Reshaping a minibinder against thioredoxin

The starting design is a helical minibinder of 94 residues. Its second helix lies across a thioredoxin from the PVC group of bacteria, with its third helix alongside.

Target: MLKEVKTNEEFESAIANGHVLVDFWAPWCGPCRMMGETIANEILPQMPELTVVKVNVDEAPVLASRFGVMSIPTLLCFSNGQKVAEFVGVTSAQEIKNAF

Starting design: NEVEKELEEFFREAQELLRLIKKYGFDRNDVEVFSFIIRLNSIINYLEQLLKLKDSENYEERHREVLREYRDYFNELFREAREFIRRELRRQRQ

Structure prediction before any mutation:
Amino acid sequence: MLKEVKTNEEFESAIANGHVLVDFWAPWCGPCRMMGETIANEILPQMPELTVVKVNVDEAPVLASRFGVMSIPTLLCFSNGQKVAEFVGVTSAQEIKNAF
Amino acid sequence: NEVEKELEEFFREAQELLRLIKKYGFDRNDVEVFSFIIRLNSIINYLEQLLKLKDSENYEERHREVLREYRDYFNELFREAREFIRRELRRQRQ
Repeated sequence: MLKEVKTNEEFESAIANGHVLVDFWAPWCGPCRMMGETIANEILPQMPELTVVKVNVDEAPVLASRFGVMSIPTLLCFSNGQKVAEFVGVTSAQEIKNAF
Repeated sequence: NEVEKELEEFFREAQELLRLIKKYGFDRNDVEVFSFIIRLNSIINYLEQLLKLKDSENYEERHREVLREYRDYFNELFREAREFIRRELRRQRQ
């Protein structure tokens, strides 16, 4: 499942349970589009229970600030509401899957 | 070539704007400051990576595509960042 979130309330609800991959991105970011393709084509088909939360940093700067995101793409991995990994930059599907 | 030169100019401008924000010590807890930092830093990283590909087989078409899609966005962001810096410096002097 893939969700776009903009507010702290939406974010907290989205990460509360299960495995969640948070993708901080923006439309102008070519590497972010590569990361999105990897998520859609290589990760989600093999992890259908994974929730992907997309955070557009142009539309939700407060969320990016809250997590100290200094560049994009940046990925946060949550399991049952707890952050279990963080990746800065384009990251392989295998590394991301291994974080869960 | 002209496309690469324009990308290099955007790269240098983004670097200069980020340097000014850091030089003048703007409060990183300010959401507006933070938003400029993340966007400028990400653009710097992307353009640096893109410019390293200039020896690749299809680099010119990739460079043209980036300019076609994002030239206006880069220009608007840089204008906004310059105005923000100017306003913050004026506020500090009052």

On helix 2, binder Val31, Phe34 and Ile38 cover the target's surface between Val57 and Met70, while Asn41 and Ser42 hydrogen-bond to the target's backbone. Binder Arg39, Ser42, Ile43, Tyr70 and Tyr73 surround target Trp28, and binder Glu69 pairs with target Arg33. Every structure and binding verdict here is computed, not measured. Each round alters the working design, the best one so far.

Q: What does Arg87Glu do?

A: Predicted binding is essentially unchanged, and the starting design stays. Neither side chain at this helix 3 position keeps contact with the target, which probably explains why reversing the charge matters so little.

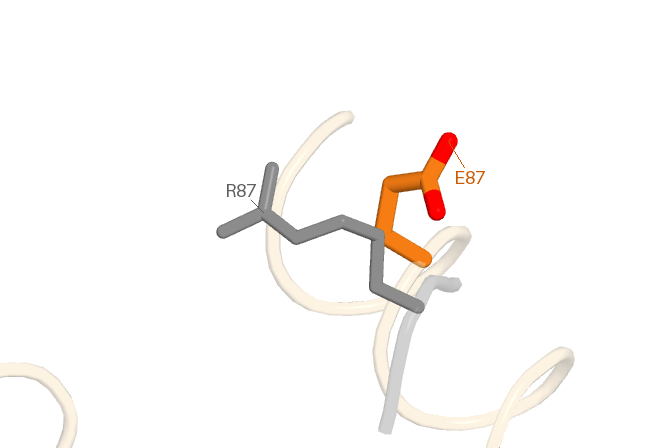
Arg87Glu, with no target residue near enough to draw; close-ups show old side chains in gray, new ones in orange and target residues in blue. The close-ups each come from a single predicted structure, whose polar contacts are dashed; the discussion ignores those that don't recur across predictions.

Q: How does Asn45Ser fare?

A: It makes no real predicted difference and is not kept. On helix 2, the asparagine only grazes target Ser71, so the shorter serine, which has no lasting contact, seems to give up little.

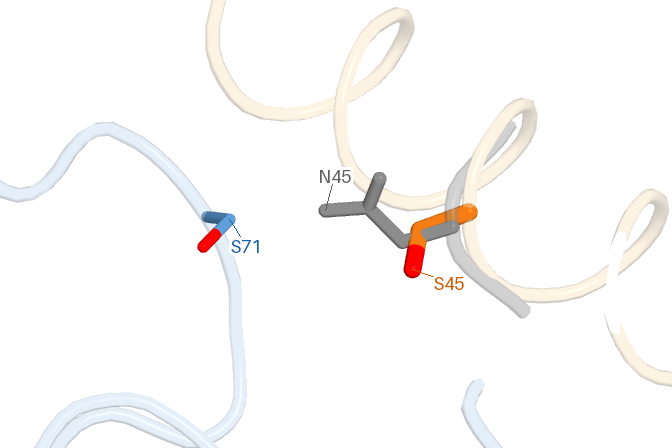
Asn45Ser beside target Ser71.

Q: What about Ile38Gly + Tyr70Phe + Tyr73Val?

A: This is a predicted loss and is dropped. The binder can no longer be placed reliably. Glycine removes the side chain covering target Val57 and Val69, and the tyrosines' replacements cannot make their hydrogen bonds to target Pro27, Arg33, Trp28 and Asp58. Any of these could contribute.

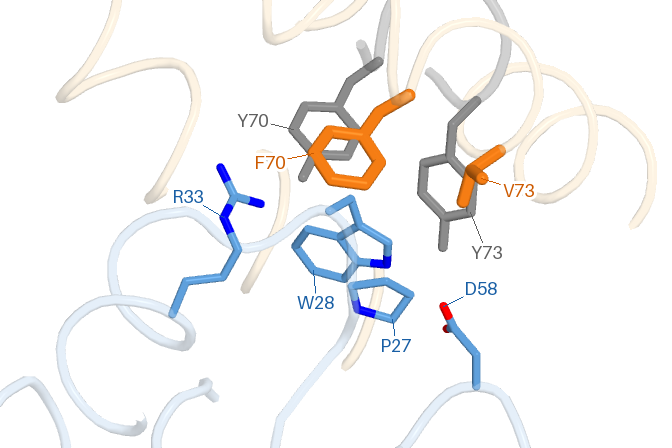
Tyr70Phe and Tyr73Val with target Pro27, Trp28, Arg33 and Asp58.

Q: Does Arg28His change anything?

A: The prediction stays level, so the working design stands. This binder loop residue merely brushes target Met70 as arginine and has no steady partner as histidine, suggesting a peripheral role.

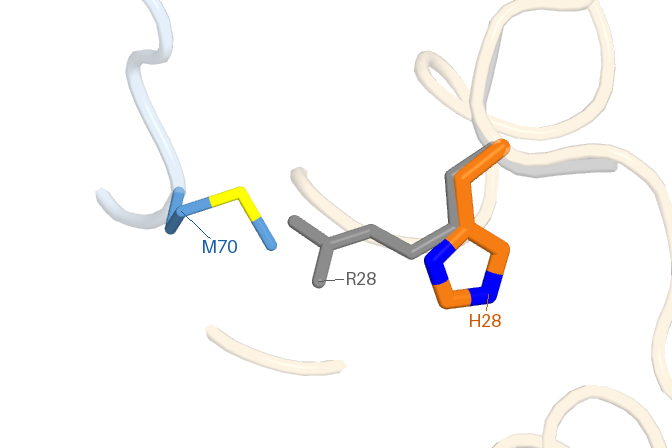
Arg28His near target Met70.

Q: What comes of Ser35Arg + Ser42Thr + Tyr73Ile?

A: The trio is predicted to stabilize the complex and becomes the working design. Binder Arg35 rests against target Pro61, which serine hardly reached. Thr42 keeps serine's contacts with target Trp28 and Ile72, including the bond to the Ile72 backbone. Ile73 gives up tyrosine's hydrogen bonds but stays against target Trp28.

Elsewhere, binder Arg39 gains a salt bridge to target Asp58, binder Ile38 reaches target Ile72, and binder Tyr70 bonds to the target's Gly30 backbone. A closer overall fit may be responsible, but no single substitution can take the credit.

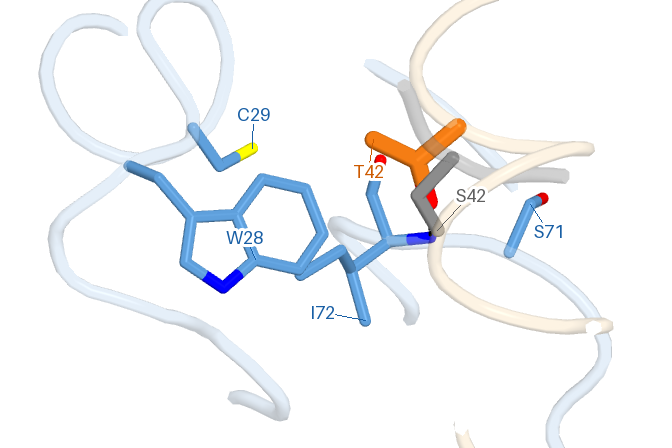
Ser42Thr among target Trp28, Cys29, Ser71 and Ile72.

Q: How does the design respond to Arg39His + Thr42His + Glu69Trp?

A: With a large predicted loss, and the set is discarded. No dependable model of the complex emerges. The substitutions remove the charges that paired with target Asp58 and Arg33, and put a ring where threonine fitted against target Trp28 and Ile72. Lost attraction and crowding are both plausible.

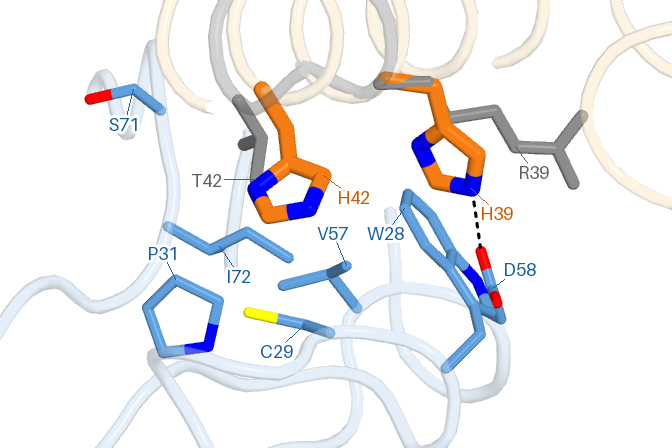
Thr42His and Arg39His around target Trp28, Asp58 and Ile72.

Q: And Arg35Asn + Asn41Met + Thr42Leu?

A: These are predicted to destabilize the complex greatly and are rejected. The binder's placement becomes uncertain. Methionine and leucine side chains cannot hydrogen-bond to the target's backbone at Met70 and Ile72, which may leave its polar groups without partners. Asparagine also has less reach toward target Pro61.

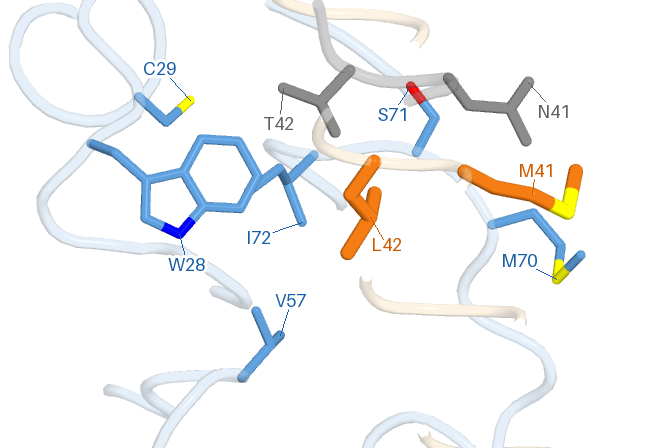
Thr42Leu and Asn41Met by target Trp28, Met70 and Ile72.

Q: Where does Arg35Lys + Ile38Pro + Glu69Ala lead?

A: To a steep predicted loss, so none is retained. There is no trustworthy structure to inspect. Proline may distort helix 2 where isoleucine met target Val57, Val69, Met70 and Ile72, and alanine cannot pair with target Arg33. Lysine's own effect beside target Pro61 is unknown.

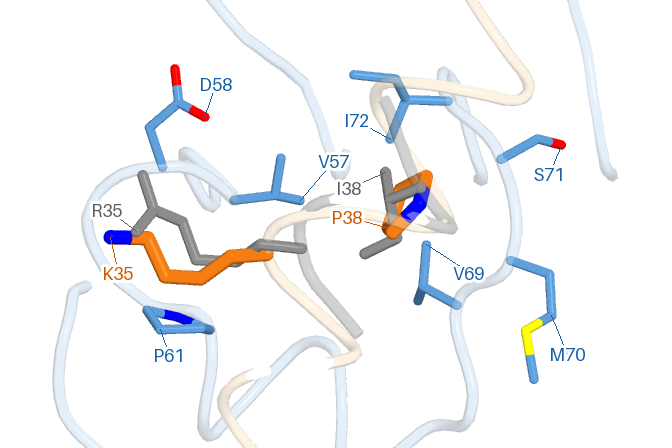
Ile38Pro and Arg35Lys with target Val57, Pro61, Val69 and Met70.

Q: What happens with Tyr46Trp?

A: It brings a large predicted gain and is carried forward. On helix 2, tyrosine lay against target Pro31, while tryptophan spans Cys29, Gly30 and Pro31, part of thioredoxin's redox motif. The broader ring probably buries more of this compact surface, outweighing the lost bond between binder Tyr70 and the target's Gly30 backbone.

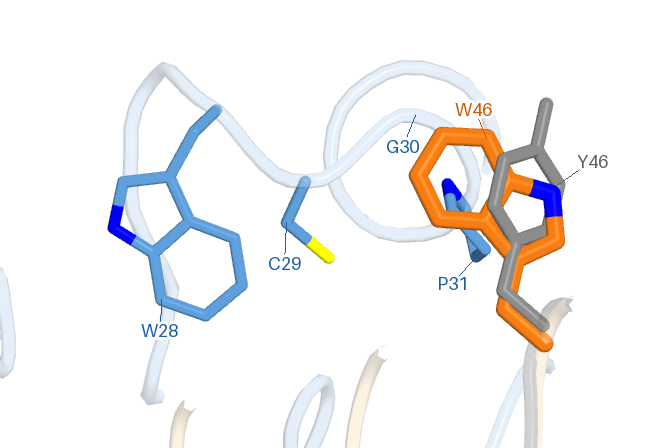
Tyr46Trp with target Trp28, Cys29, Gly30 and Pro31.

Q: How do Ile37Met + Arg39Lys + Tyr70Val work together?

A: The predicted loss is large, and they are set aside. Binder residue 37 skims target Met70 either way. Lys39 stays against target Trp28 but loses the Asp58 salt bridge despite keeping its charge. Val70 gives up tyrosine's contact with target Gly30 and its bond to Arg33.

Binder Phe34, Trp46 and Leu77 also lose touch with target Met70, Cys29 and Trp28, respectively, suggesting a wider loosening.

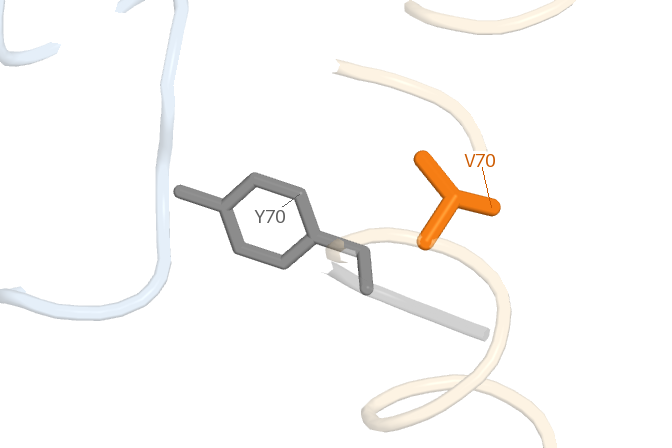
Tyr70Val, with the old binder laid onto the new pose and no target residue near enough to draw.

Q: What is the effect of Phe34Leu?

A: Predicted binding holds steady, and phenylalanine stays. Its ring on helix 2 touches target Ala64, Ser65, Gly68, Val69 and Met70, whereas leucine keeps only Ser65 and Met70. The ring's extra reach apparently adds little.

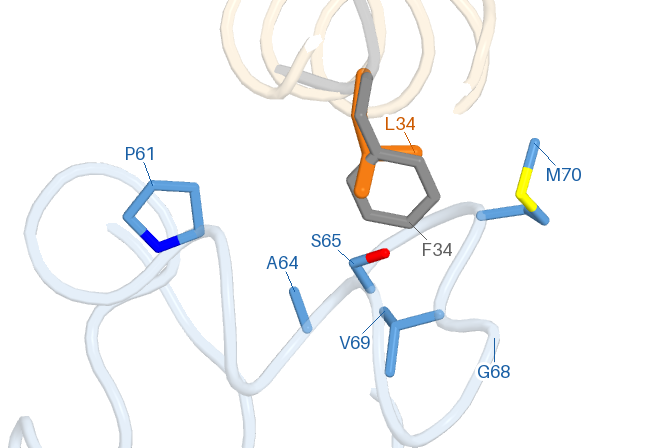
Phe34Leu facing target Ala64, Ser65, Val69 and Met70.

Q: And Phe34Ile?

A: This is a predicted gain and joins the working design. Isoleucine sits against target Pro61 and Ser65, while neighboring binder Arg35 now lies along target Asp58 and bonds to its backbone. Since leucine gave no gain, shape seems to matter more than size: isoleucine branches closer to the backbone and may let the helix settle differently.

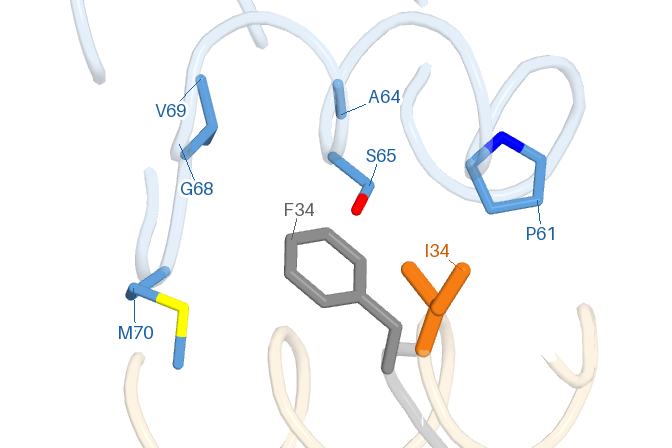
Phe34Ile facing target Pro61, Ser65 and Met70.

Q: What follows from Arg35Thr + Ile37Val + Ile38Val?

A: The predicted result is a tie, and the set is not adopted. Thr35 loses the backbone bond to target Asp58. Val37 still grazes target Met70, and Val38 keeps Met70 but leaves Val57. Binder Ile34 also slips off target Pro61. The contacts do not explain why these losses cost so little.

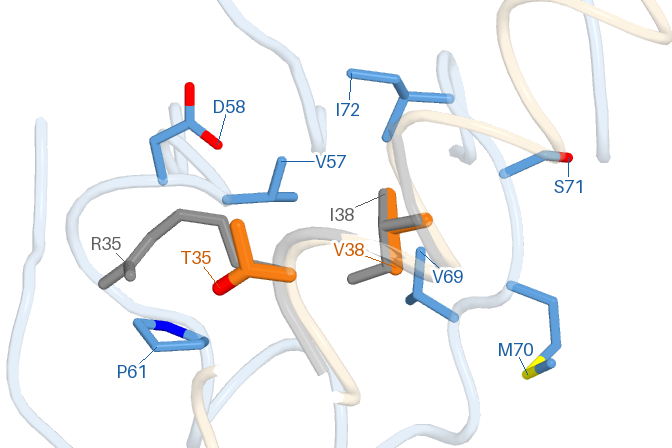
Ile38Val and Arg35Thr near target Val57, Asp58, Pro61 and Met70.

Q: What does Thr42Asp do?

A: It is predicted to destabilize the complex severely, so threonine stays. No credible binding arrangement remains. Threonine nestles against target Trp28 and Ile72 and bonds to the Ile72 backbone. Aspartate probably buries a charge in this nonpolar spot, and unlike serine or threonine it has no hydroxyl to donate a hydrogen bond.

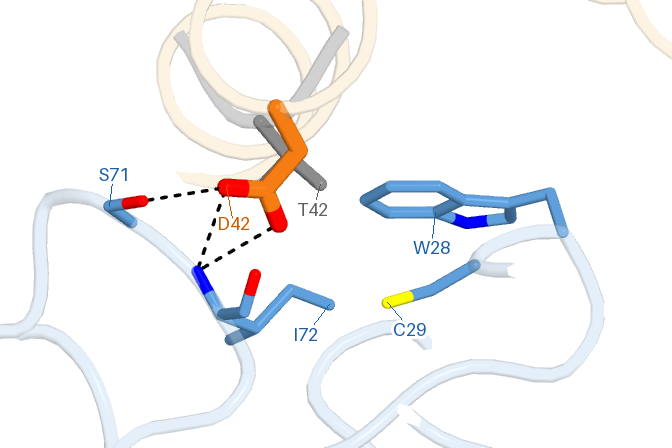
Thr42Asp among target Trp28, Cys29, Ser71 and Ile72.

Q: How about Arg39His + Asn45Gln + Trp46Gln?

A: A large predicted loss rules them out. His39 touches target Trp28 but forms no salt bridge to Asp58. Gln45 preserves the hydrogen bond that asparagine by now makes to target Ser71. Gln46 retains only target Pro31 from tryptophan's footprint.

Binder Tyr70 regains its bond to target Gly30, but binder Arg35 and Leu77 leave target Asp58 and Trp28, respectively. Positions 39 and 46 are the likelier causes.

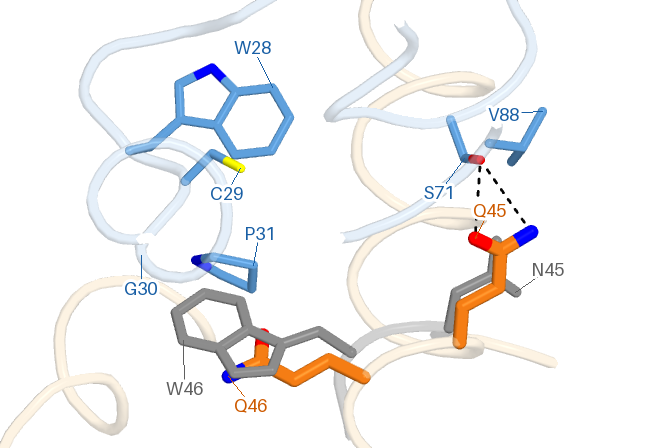
Trp46Gln and Asn45Gln with target Cys29, Gly30, Pro31 and Ser71.

Q: What results from Ile38Pro + Arg39Leu + Asn45His?

A: Predicted binding falls sharply, and the working design stands. The complex cannot be modelled with confidence. Proline again threatens helix 2, here opposite target Val57 and Met70. Leucine cannot form a salt bridge with target Asp58, and histidine may not preserve the bond to target Ser71.

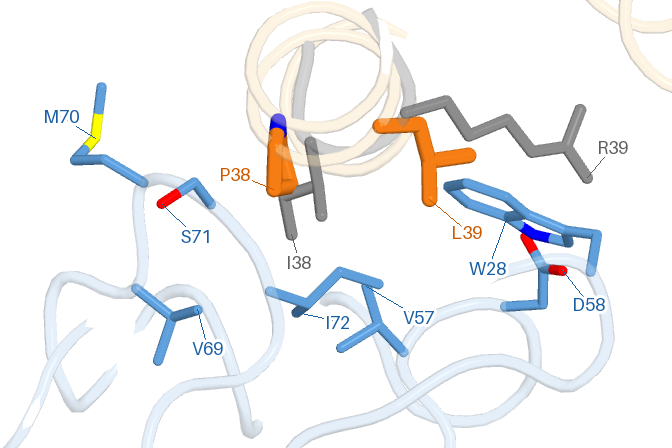
Ile38Pro and Arg39Leu near target Trp28, Val57, Asp58 and Met70.

Q: What about Val31Pro + Ile38Gly + Glu69Arg?

A: This gives a heavy predicted loss and is not kept. Binder residue 31 shifts from target Pro61 to Val62, while binder Arg35 picks up Pro61. Gly38 leaves target Val57 and scarcely reaches Met70. Arg69 replaces the salt bridge to target Arg33 with a nearby like charge. Thinner packing and repulsion probably both contribute.

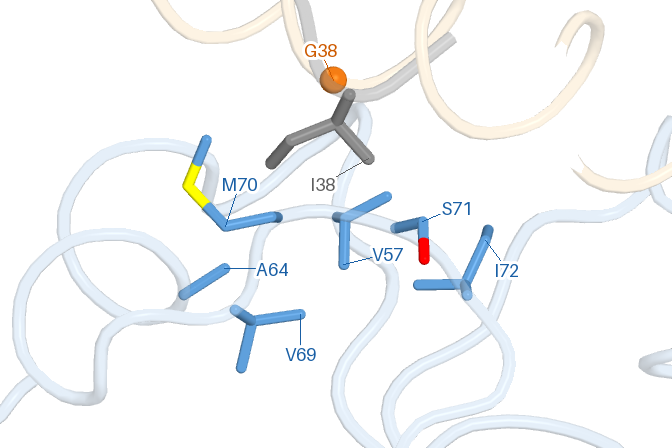
Ile38Gly opposite target Val57, Val69, Met70 and Ile72.

The best design overall carries Phe34Ile + Ser35Arg + Ser42Thr + Tyr46Trp + Tyr73Ile. It shows a large predicted gain over the start, with a confidently modelled interface.

Final design: NEVEKELEEFFREAQELLRLIKKYGFDRNDVEVIRFIIRLNTIINWLEQLLKLKDSENYEERHREVLREYRDIFNELFREAREFIRRELRRQRQ

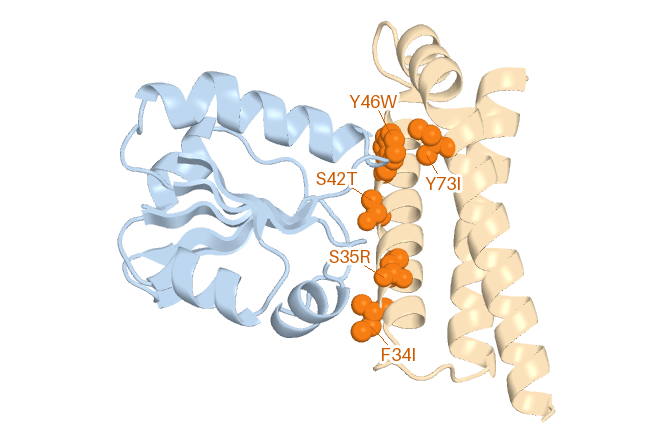
The final complex, with the target in pale blue, the binder in pale orange and side chains that differ from the start as orange spheres.

So what does this target want? On binder helix 2, the predictions favor tryptophan at 46 over target Cys29 to Pro31, isoleucine at 34 against target Pro61 and Ser65, and a small hydroxyl side chain at 42 bonding to the target's Ile72 backbone. Single substitutions support these preferences most directly.

With less certainty, since the evidence comes from combinations, they favor a branched nonpolar residue at binder position 38, asparagine at 41 for the target's Met70 backbone, and Arg39 and Glu69 opposite target Asp58 and Arg33. On helix 3, binder Tyr70 bonds to target Arg33, while nonpolar Ile73 and Leu77 flank target Trp28. Binder positions 28, 35, 37, 45 and 87 appear more forgiving.

The predictions argue against aspartate at binder position 42. Bulky residues there, glycine or proline at 38, and replacements for Arg39, Glu69 or Tyr70 appeared only in losing combinations, so they too look best avoided.